Designing a nanobody against FlgN

The starting design is a nanobody (VHH) whose three binding loops rest against a helical surface of the FlgN protein from Clostridium. All structures and binding outcomes here are computer predictions, not measurements.

Target sequence: MIKDLKSVLKQEINIVNNLLDLLEEQHSYLVNQEVFNLDSIISKIEVVGKALAKEETKRRTLLNDKTMSSLLLEFGEDTELEELYKGLLTLLENVKTQKDSNDLIIKQTLSYTNSMLNMLKPRKENNTYNVNGKFKK

Starting nanobody: QVQLQESGGGLVQPGGSLRLSCAASGSGFRVSYLGWYRQAPGKQREPVAISPFGDSTIYAEPVKGRFTISRDNAQNKVYLQMNSLKPEDTAVYYCWLRNVVGSSESWGQGTQVTVSS

Predicted complex (target, then binder):
Amino acid sequence: MIKDLKSVLKQEINIVNNLLDLLEEQHSYLVNQEVFNLDSIISKIEVVGKALAKEETKRRTLLNDKTMSSLLLEFGEDTELEELYKGLLTLLENVKTQKDSNDLIIKQTLSYTNSMLNMLKPRKENNTYNVNGKFKK
Amino acid sequence: QVQLQESGGGLVQPGGSLRLSCAASGSGFRVSYLGWYRQAPGKQREPVAISPFGDSTIYAEPVKGRFTISRDNAQNKVYLQMNSLKPEDTAVYYCWLRNVVGSSESWGQGTQVTVSS
Repeated sequence: MIKDLKSVLKQEINIVNNLLDLLEEQHSYLVNQEVFNLDSIISKIEVVGKALAKEETKRRTLLNDKTMSSLLLEFGEDTELEELYKGLLTLLENVKTQKDSNDLIIKQTLSYTNSMLNMLKPRKENNTYNVNGKFKK
Repeated sequence: QVQLQESGGGLVQPGGSLRLSCAASGSGFRVSYLGWYRQAPGKQREPVAISPFGDSTIYAEPVKGRFTISRDNAQNKVYLQMNSLKPEDTAVYYCWLRNVVGSSESWGQGTQVTVSS
């Protein structure tokens, strides 16, 4: 069990590190307004997120309703297991921070884009029709 | 493969300070154990300071309280601040990295630190 748990933690660390790299890449595209790269990076982030969820499920299955904290208290002399888990938690906090920062920029970018589209509309644009011929706001 | 390059060594008087820097190239720095080792003439290479992947640091007993390891994951650098230097600290200092996922290790070429009057 401990060997398998270390293996899963190492894999989770690898996946979370990859996710953080992608989020940092996304941040660069957002701040530099490289809009053509944004669609591709979102797809990559989703794939890696699914891989992380798989590995988290493996870890929960190995733990069988125990928490990592309770297991570390029972096996307190395994310093590698503790280092792996604390390291994973730190990486996850960094992911959360980067994701929150990116989400804020996305919201600001959408607001700016909507403002620009409104400015570019003709001043006397009067009628917008949908497929049913009704006016649409 | 990670490549390591140390800098900051030199000659210093006892009680002085030096700051060693190690620049890493390649991937995986953020998820690696990092450290500094040293080798005095005629002695085996020994650990000085290790920054495990987590938040714990480990120092060899002779350097506790005098040396501080730190890491900068954004710039892929690890540092060793060496204060209150003693002649017995004279050695070639090596930067060390081990990826936590694999078993690969990387070593720098070393930088000389000489502490003498």

Numbering runs sequentially along each chain, without an antibody scheme. In the nanobody's CDR1 loop, Arg30 forms salt bridges with target Asp21 and Glu24, hydrogen-bonds to Asn17 and lies against Leu20 and Leu91. Its neighbour Val31 rests on target Ile13 and Asn17. In CDR2, Phe53 covers target Ile13, Gly87 and Leu91, while Ser56 hydrogen-bonds to target Glu83. In CDR3, Val101 meets target Asn14. Each round makes changes to the nanobody, starting from the best design so far.

Round 1. Does V31A+F53T+V101L strengthen, weaken or preserve binding? Prediction: it weakens it greatly, and the model finds no reliable placement for the nanobody. Ala31 offers less surface to target Ile13 and Asn17, Thr53 lacks the ring that covers target Ile13, Gly87 and Leu91, and Leu101 adds bulk beside target Asn14. Lost nonpolar contact is a plausible cause, though the three changes cannot be separated. The starting design stays.

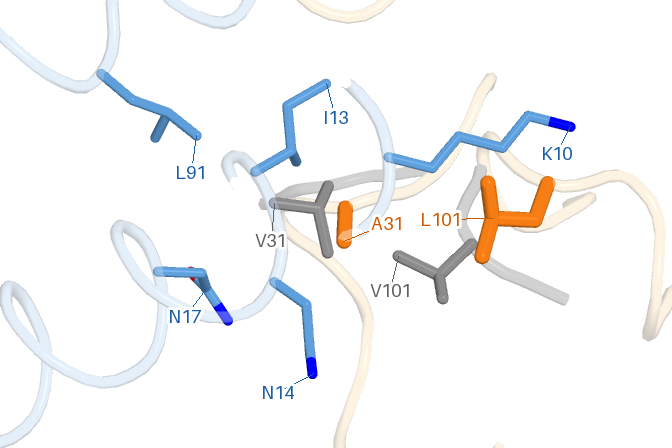
V101L and V31A laid onto the earlier pose near target Ile13, Asn14 and Asn17, with old side chains gray, new ones orange and target residues blue. In every panel, a dashed line is a polar contact in that particular model; a bond that most other predictions lack is treated as absent in the text.

Round 2. How does P52Y compare with the best design so far? Prediction: it probably falls far short, with no dependable pose. Pro52 in CDR2 only grazes target Glu83, so its contacts do not explain the loss. Replacing a rigid proline with a large aromatic residue may unsettle the loop in this particular sequence. The change is not kept.

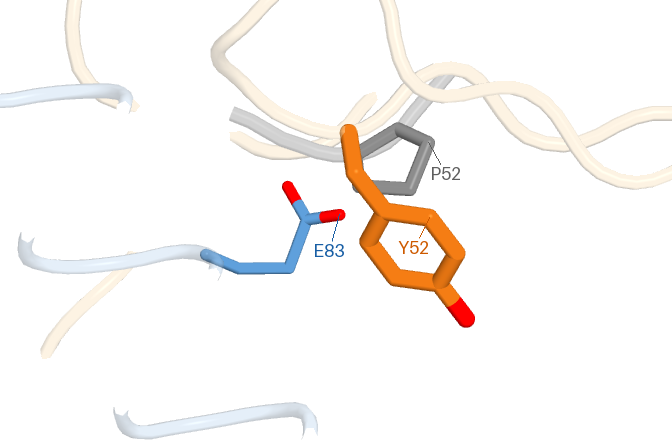
P52Y laid onto the earlier pose, beside target Glu83.

Round 3. Say we engineer in R30E+G54Y+V101A: gain, loss or no real change? Prediction: a large loss, leaving the binding position uncertain. Glu30 puts a negative charge where arginine pairs with target Asp21 and Glu24, so repulsion is a likely contributor. However, Tyr54 also adds a ring where glycine skims target Glu83 and Gly87, and Ala101 trims the side chain facing target Asn14. None of the three is retained.

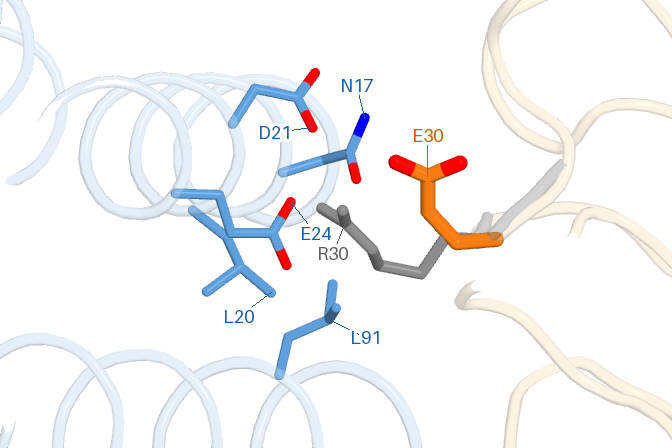
R30E laid onto the earlier pose, with target Asn17, Asp21 and Glu24.

Round 4. If F53T+V100G is made, does binding suffer? Prediction: yes, badly, and no convincing complex emerges. Threonine is probably too small and polar to replace Phe53 over target Ile13, Gly87 and Leu91. Gly100 removes a CDR3 side chain that lightly brushes target Lys10, Ile13 and Leu84, and may loosen that loop. Either could be responsible, and the starting design remains.

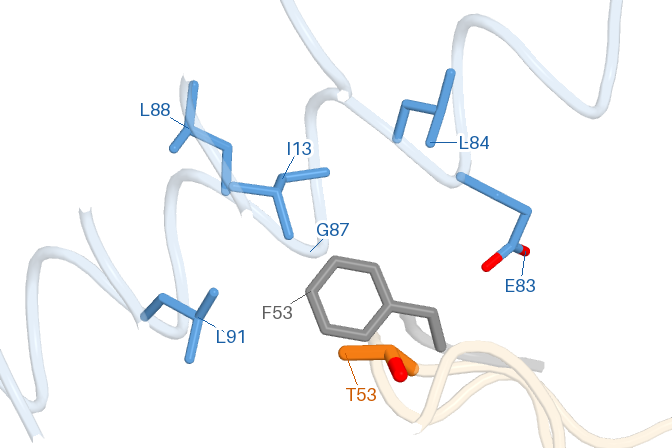
F53T laid onto the earlier pose, among target Ile13, Leu84, Gly87 and Leu91.

Round 5. What is the binding outcome of G102T? Prediction: improved binding. Neither glycine nor threonine at this CDR3 position keeps a lasting contact with the target, so direct contacts give no explanation. Threonine allows fewer backbone shapes and may steady the loop. G102T is carried forward. In this design, Pro52 rests against target Glu83, and the backbone of the nanobody's Gly54 hydrogen-bonds to the same residue.

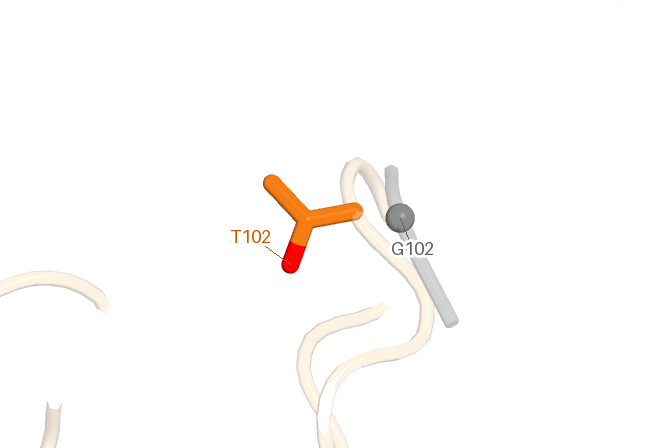
G102T, with no target residue near enough to draw.

Round 6. Is V31D+Y33F+P52L likely to strengthen, weaken or preserve binding? Prediction: it weakens it sharply, and the pose becomes unreliable. Asp31 brings a charge to the spot where valine lies on target Ile13 and Asn17, which could be costly to bury. Phe33 in CDR1 drops the hydroxyl of a tyrosine that just reaches target Glu80 and Glu83, while Leu52 replaces the proline against Glu83. The individual effects are unresolved, and the set is dropped.

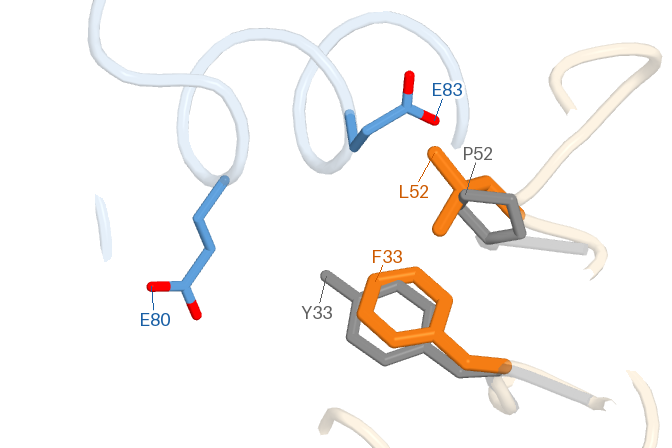
Y33F and P52L laid onto the earlier pose, near target Glu80 and Glu83.

Round 7. How does P52V+F53Y+G54R measure up to the best design so far? Prediction: it probably does far worse, with no trustworthy placement. Val52 replaces the proline on target Glu83, Tyr53 brings a hydroxyl to the nonpolar patch around target Ile13 and Leu91, and Arg54 adds a long side chain where glycine's backbone bonds to Glu83. Crowding or a buried polar group could be the cause. All three are discarded.

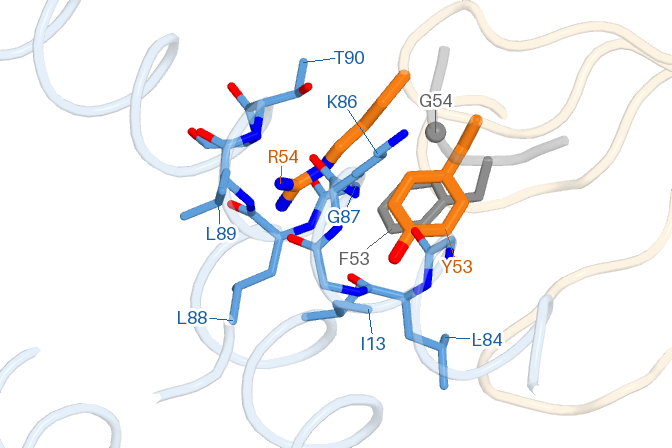
F53Y and G54R laid onto the earlier pose, with target Ile13, Glu83, Gly87 and Leu91.

Round 8. Suppose we introduce P52G+G54T+S56F: gain, loss or no real change? Prediction: a loss. Thr54 keeps the backbone hydrogen bond to target Glu83, adds another, and presses against Glu83 and Lys86. The nanobody's Tyr33 and the backbone of Phe53 also engage Glu83. But Gly52 and Phe56 only graze that residue, the Ser56 hydrogen bond is gone, and Phe53 loses target Leu91. The new contacts apparently fail to repay those given up, so the G102T design stays.

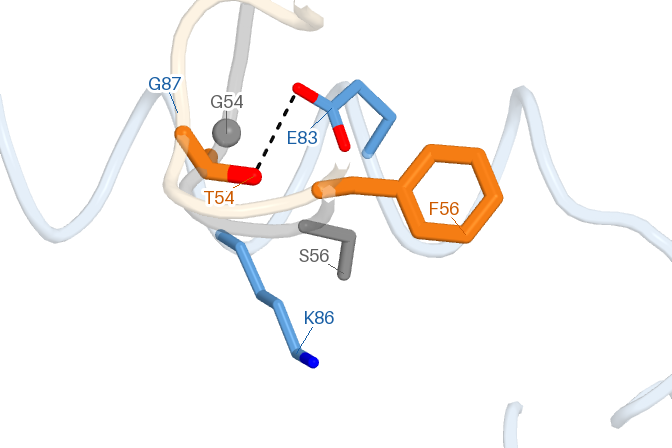
G54T and S56F beside target Glu83, Lys86 and Gly87.

Round 9. If V31I+P52L+I58E is made, does binding suffer? Prediction: no, it holds about steady. Ile31 keeps valine's contacts with target Ile13 and Asn17 and extends to Leu91. Leu52 rests on target Glu83 as proline does, and position 58 in CDR2 has no regular target contact before or after. The set is not adopted, but its tolerance of Leu52 casts more suspicion on Asp31 or Phe33 in round 6.

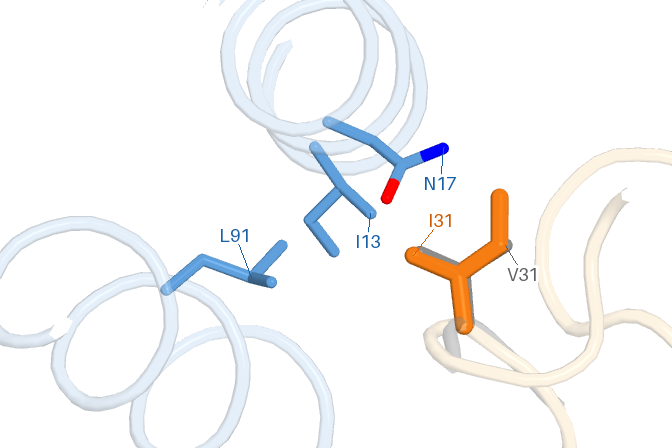
V31I next to target Ile13, Asn17 and Leu91.

Round 10. How would you characterise the outcome of F53E? Prediction: severely impaired binding, with no settled pose. This single change isolates position 53. Target Gly87 has no side chain, leaving room for a flat ring beside Ile13 and Leu91. Glutamate probably fails because it fills that space poorly and puts a charge on a nonpolar surface. Phe53 stays.

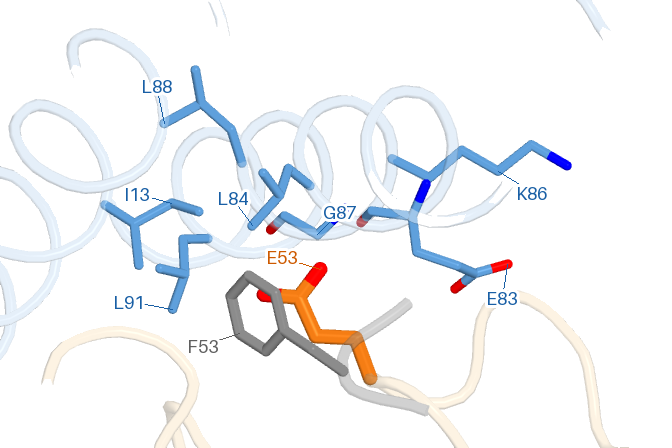
F53E laid onto the earlier pose, among target Ile13, Glu83, Gly87 and Leu91.

Round 11. By your best estimate, does V31K+Y33N strengthen, weaken or preserve binding? Prediction: it weakens it greatly, and the nanobody cannot be placed with confidence. Lys31 puts a long, charged side chain where valine sits against target Ile13 and Asn17. Asn33 replaces a ring that has only marginal contact with target Glu80 and Glu83. Position 31 seems the likelier cause, given its closer contact, but neither change is tested alone or kept.

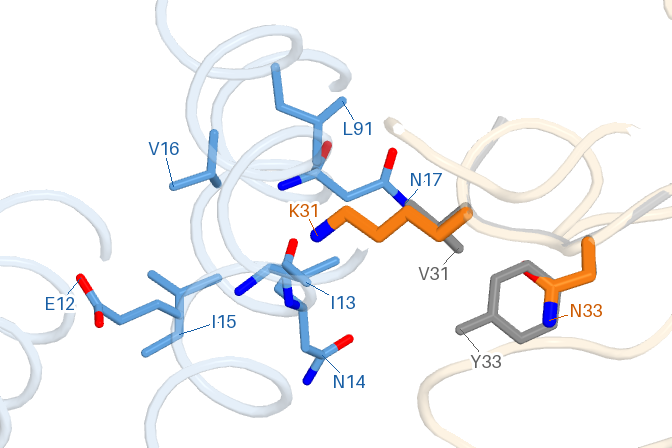
V31K and Y33N laid onto the earlier pose, near target Ile13, Asn17 and Leu91.

Round 12. How does Y33F+F53K compare with the best design so far? Prediction: it probably trails by a wide margin, again without a reliable pose. Phe33 removes a hydroxyl at the fringe of the interface near target Glu80 and Glu83. Lys53 trades the ring over target Ile13, Gly87 and Leu91 for a positive charge. Together with round 10, this suggests that the patch dislikes either charge, although Phe33 may contribute. The pair is dropped.

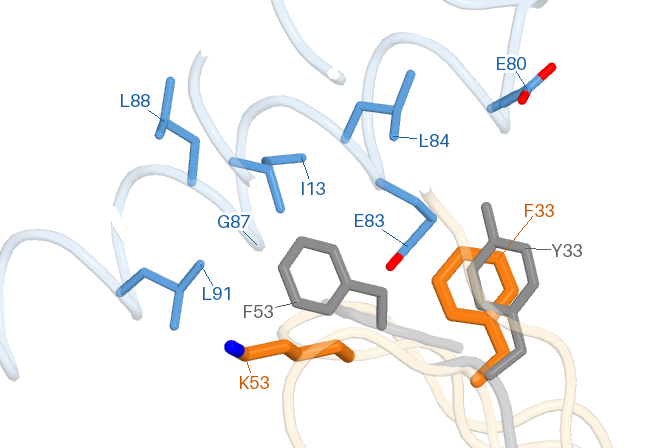
F53K and Y33F laid onto the earlier pose, with target Ile13, Glu80, Glu83 and Leu91.

Round 13. Say we build in Y33N+P52Y+S104E: gain, loss or no real change? Prediction: a large gain. Tyr52 takes over proline's contact with target Glu83, while Asn33 and the CDR3 residue Glu104 make no persistent target contact. The new contacts appear elsewhere: the nanobody's Phe53 and Val100 settle onto target Leu84, and its Val101 reaches target Ile13. P52Y alone fares poorly in round 2, so context matters. Shrinking residue 33 may make room for Tyr52, but Glu104 and Thr102 are also absent from that earlier variant. All three changes are carried forward.

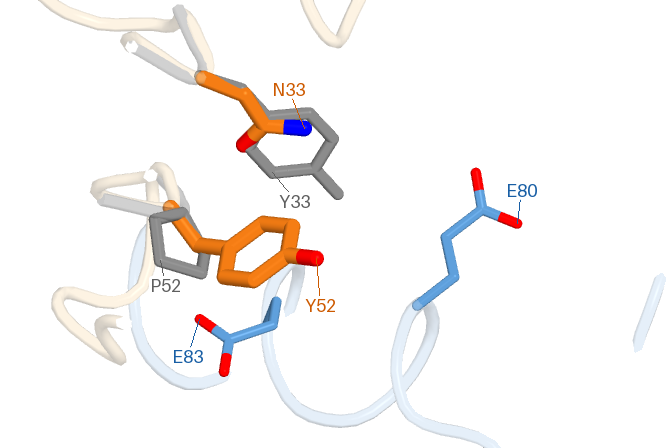
P52Y and Y33N near target Glu80 and Glu83.

Round 14. If V31I+S103D is made, does binding suffer? Prediction: no, it improves. In CDR3, Ser103 has no stable target contact, whereas Asp103 forms a salt bridge with target Lys10, though it also lies near the like-charged Glu80. Ile31 touches target Ile13 and Asn17 just as valine does, and the nanobody's Val100 gains contact with Ile13. The salt bridge and closer nonpolar fit may both help, but neither change is isolated. Both are kept.

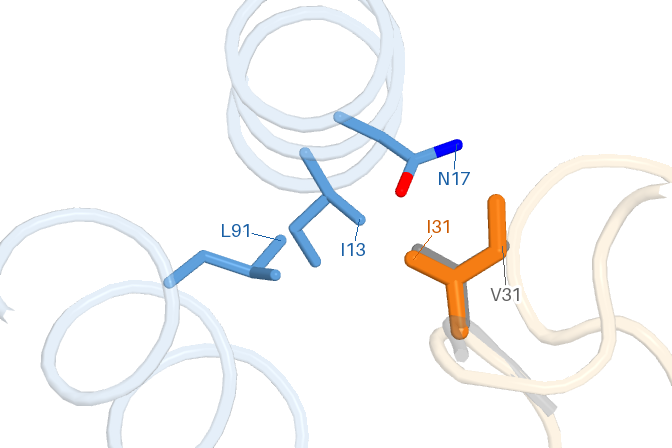
V31I beside target Ile13, Asn17 and Leu91.

Round 15. What is the binding outcome of L34V? Prediction: essentially unchanged binding. Neither leucine nor valine at this CDR1 position makes sustained contact with the target, and exchanging one nonpolar side chain for a smaller one seems to leave the interface undisturbed. Leu34 stays.

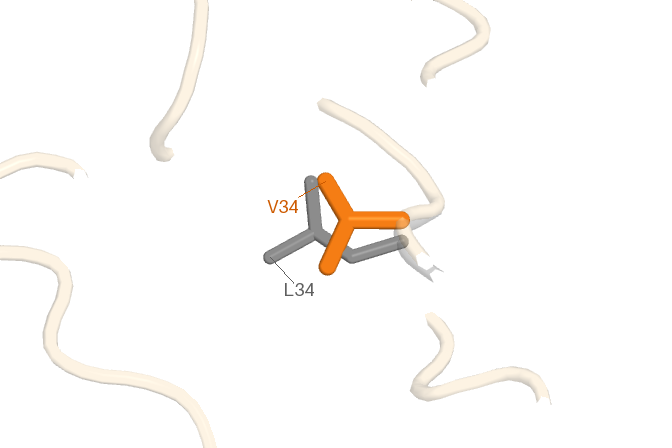
L34V, with no target residue close enough to show.

The best design overall comes from round 14 and carries V31I+Y33N+P52Y+G102T+S103D+S104E. It is predicted to bind far better than the start, with a confidently modelled interface.

Final nanobody: QVQLQESGGGLVQPGGSLRLSCAASGSGFRISNLGWYRQAPGKQREPVAISYFGDSTIYAEPVKGRFTISRDNAQNKVYLQMNSLKPEDTAVYYCWLRNVVTDEESWGQGTQVTVSS

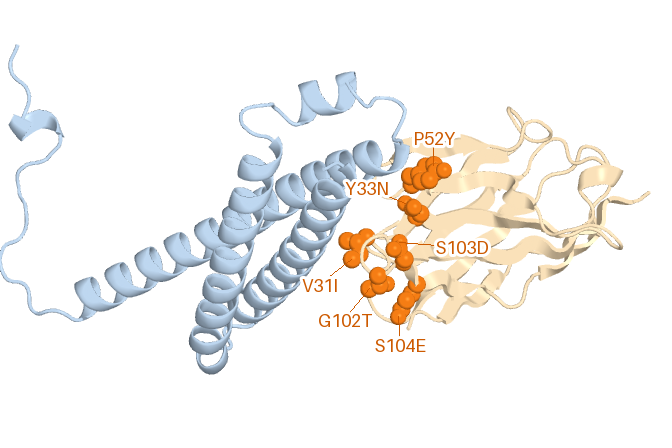
The final complex, with the target pale blue, the nanobody pale orange and side chains that differ from the start as orange spheres.

What does this target want from a binder? The predictions favor a nonpolar centre with matched polar contacts around it. The nanobody's Phe53 covers target Ile13, Leu84, Gly87 and Leu91, supported by valine or isoleucine at 31 and valines at 100 and 101. At the edges, they favor Arg30 facing target Asp21, Glu24 and Asn17, and Asp103 facing target Lys10. Target Glu83 is served by hydrogen bonds from the nanobody's Gly54 backbone and Ser56, and by Tyr52, which does well in the company of Asn33, Thr102 and Glu104. Thr102 helps without any steady target contact.

The predictions argue most directly against putting a charge in place of Phe53. Other replacements there, alanine or a charge at 31, an acid at 30, and bulky residues at 54 or 56 also look unfavorable, though that evidence comes from combined changes.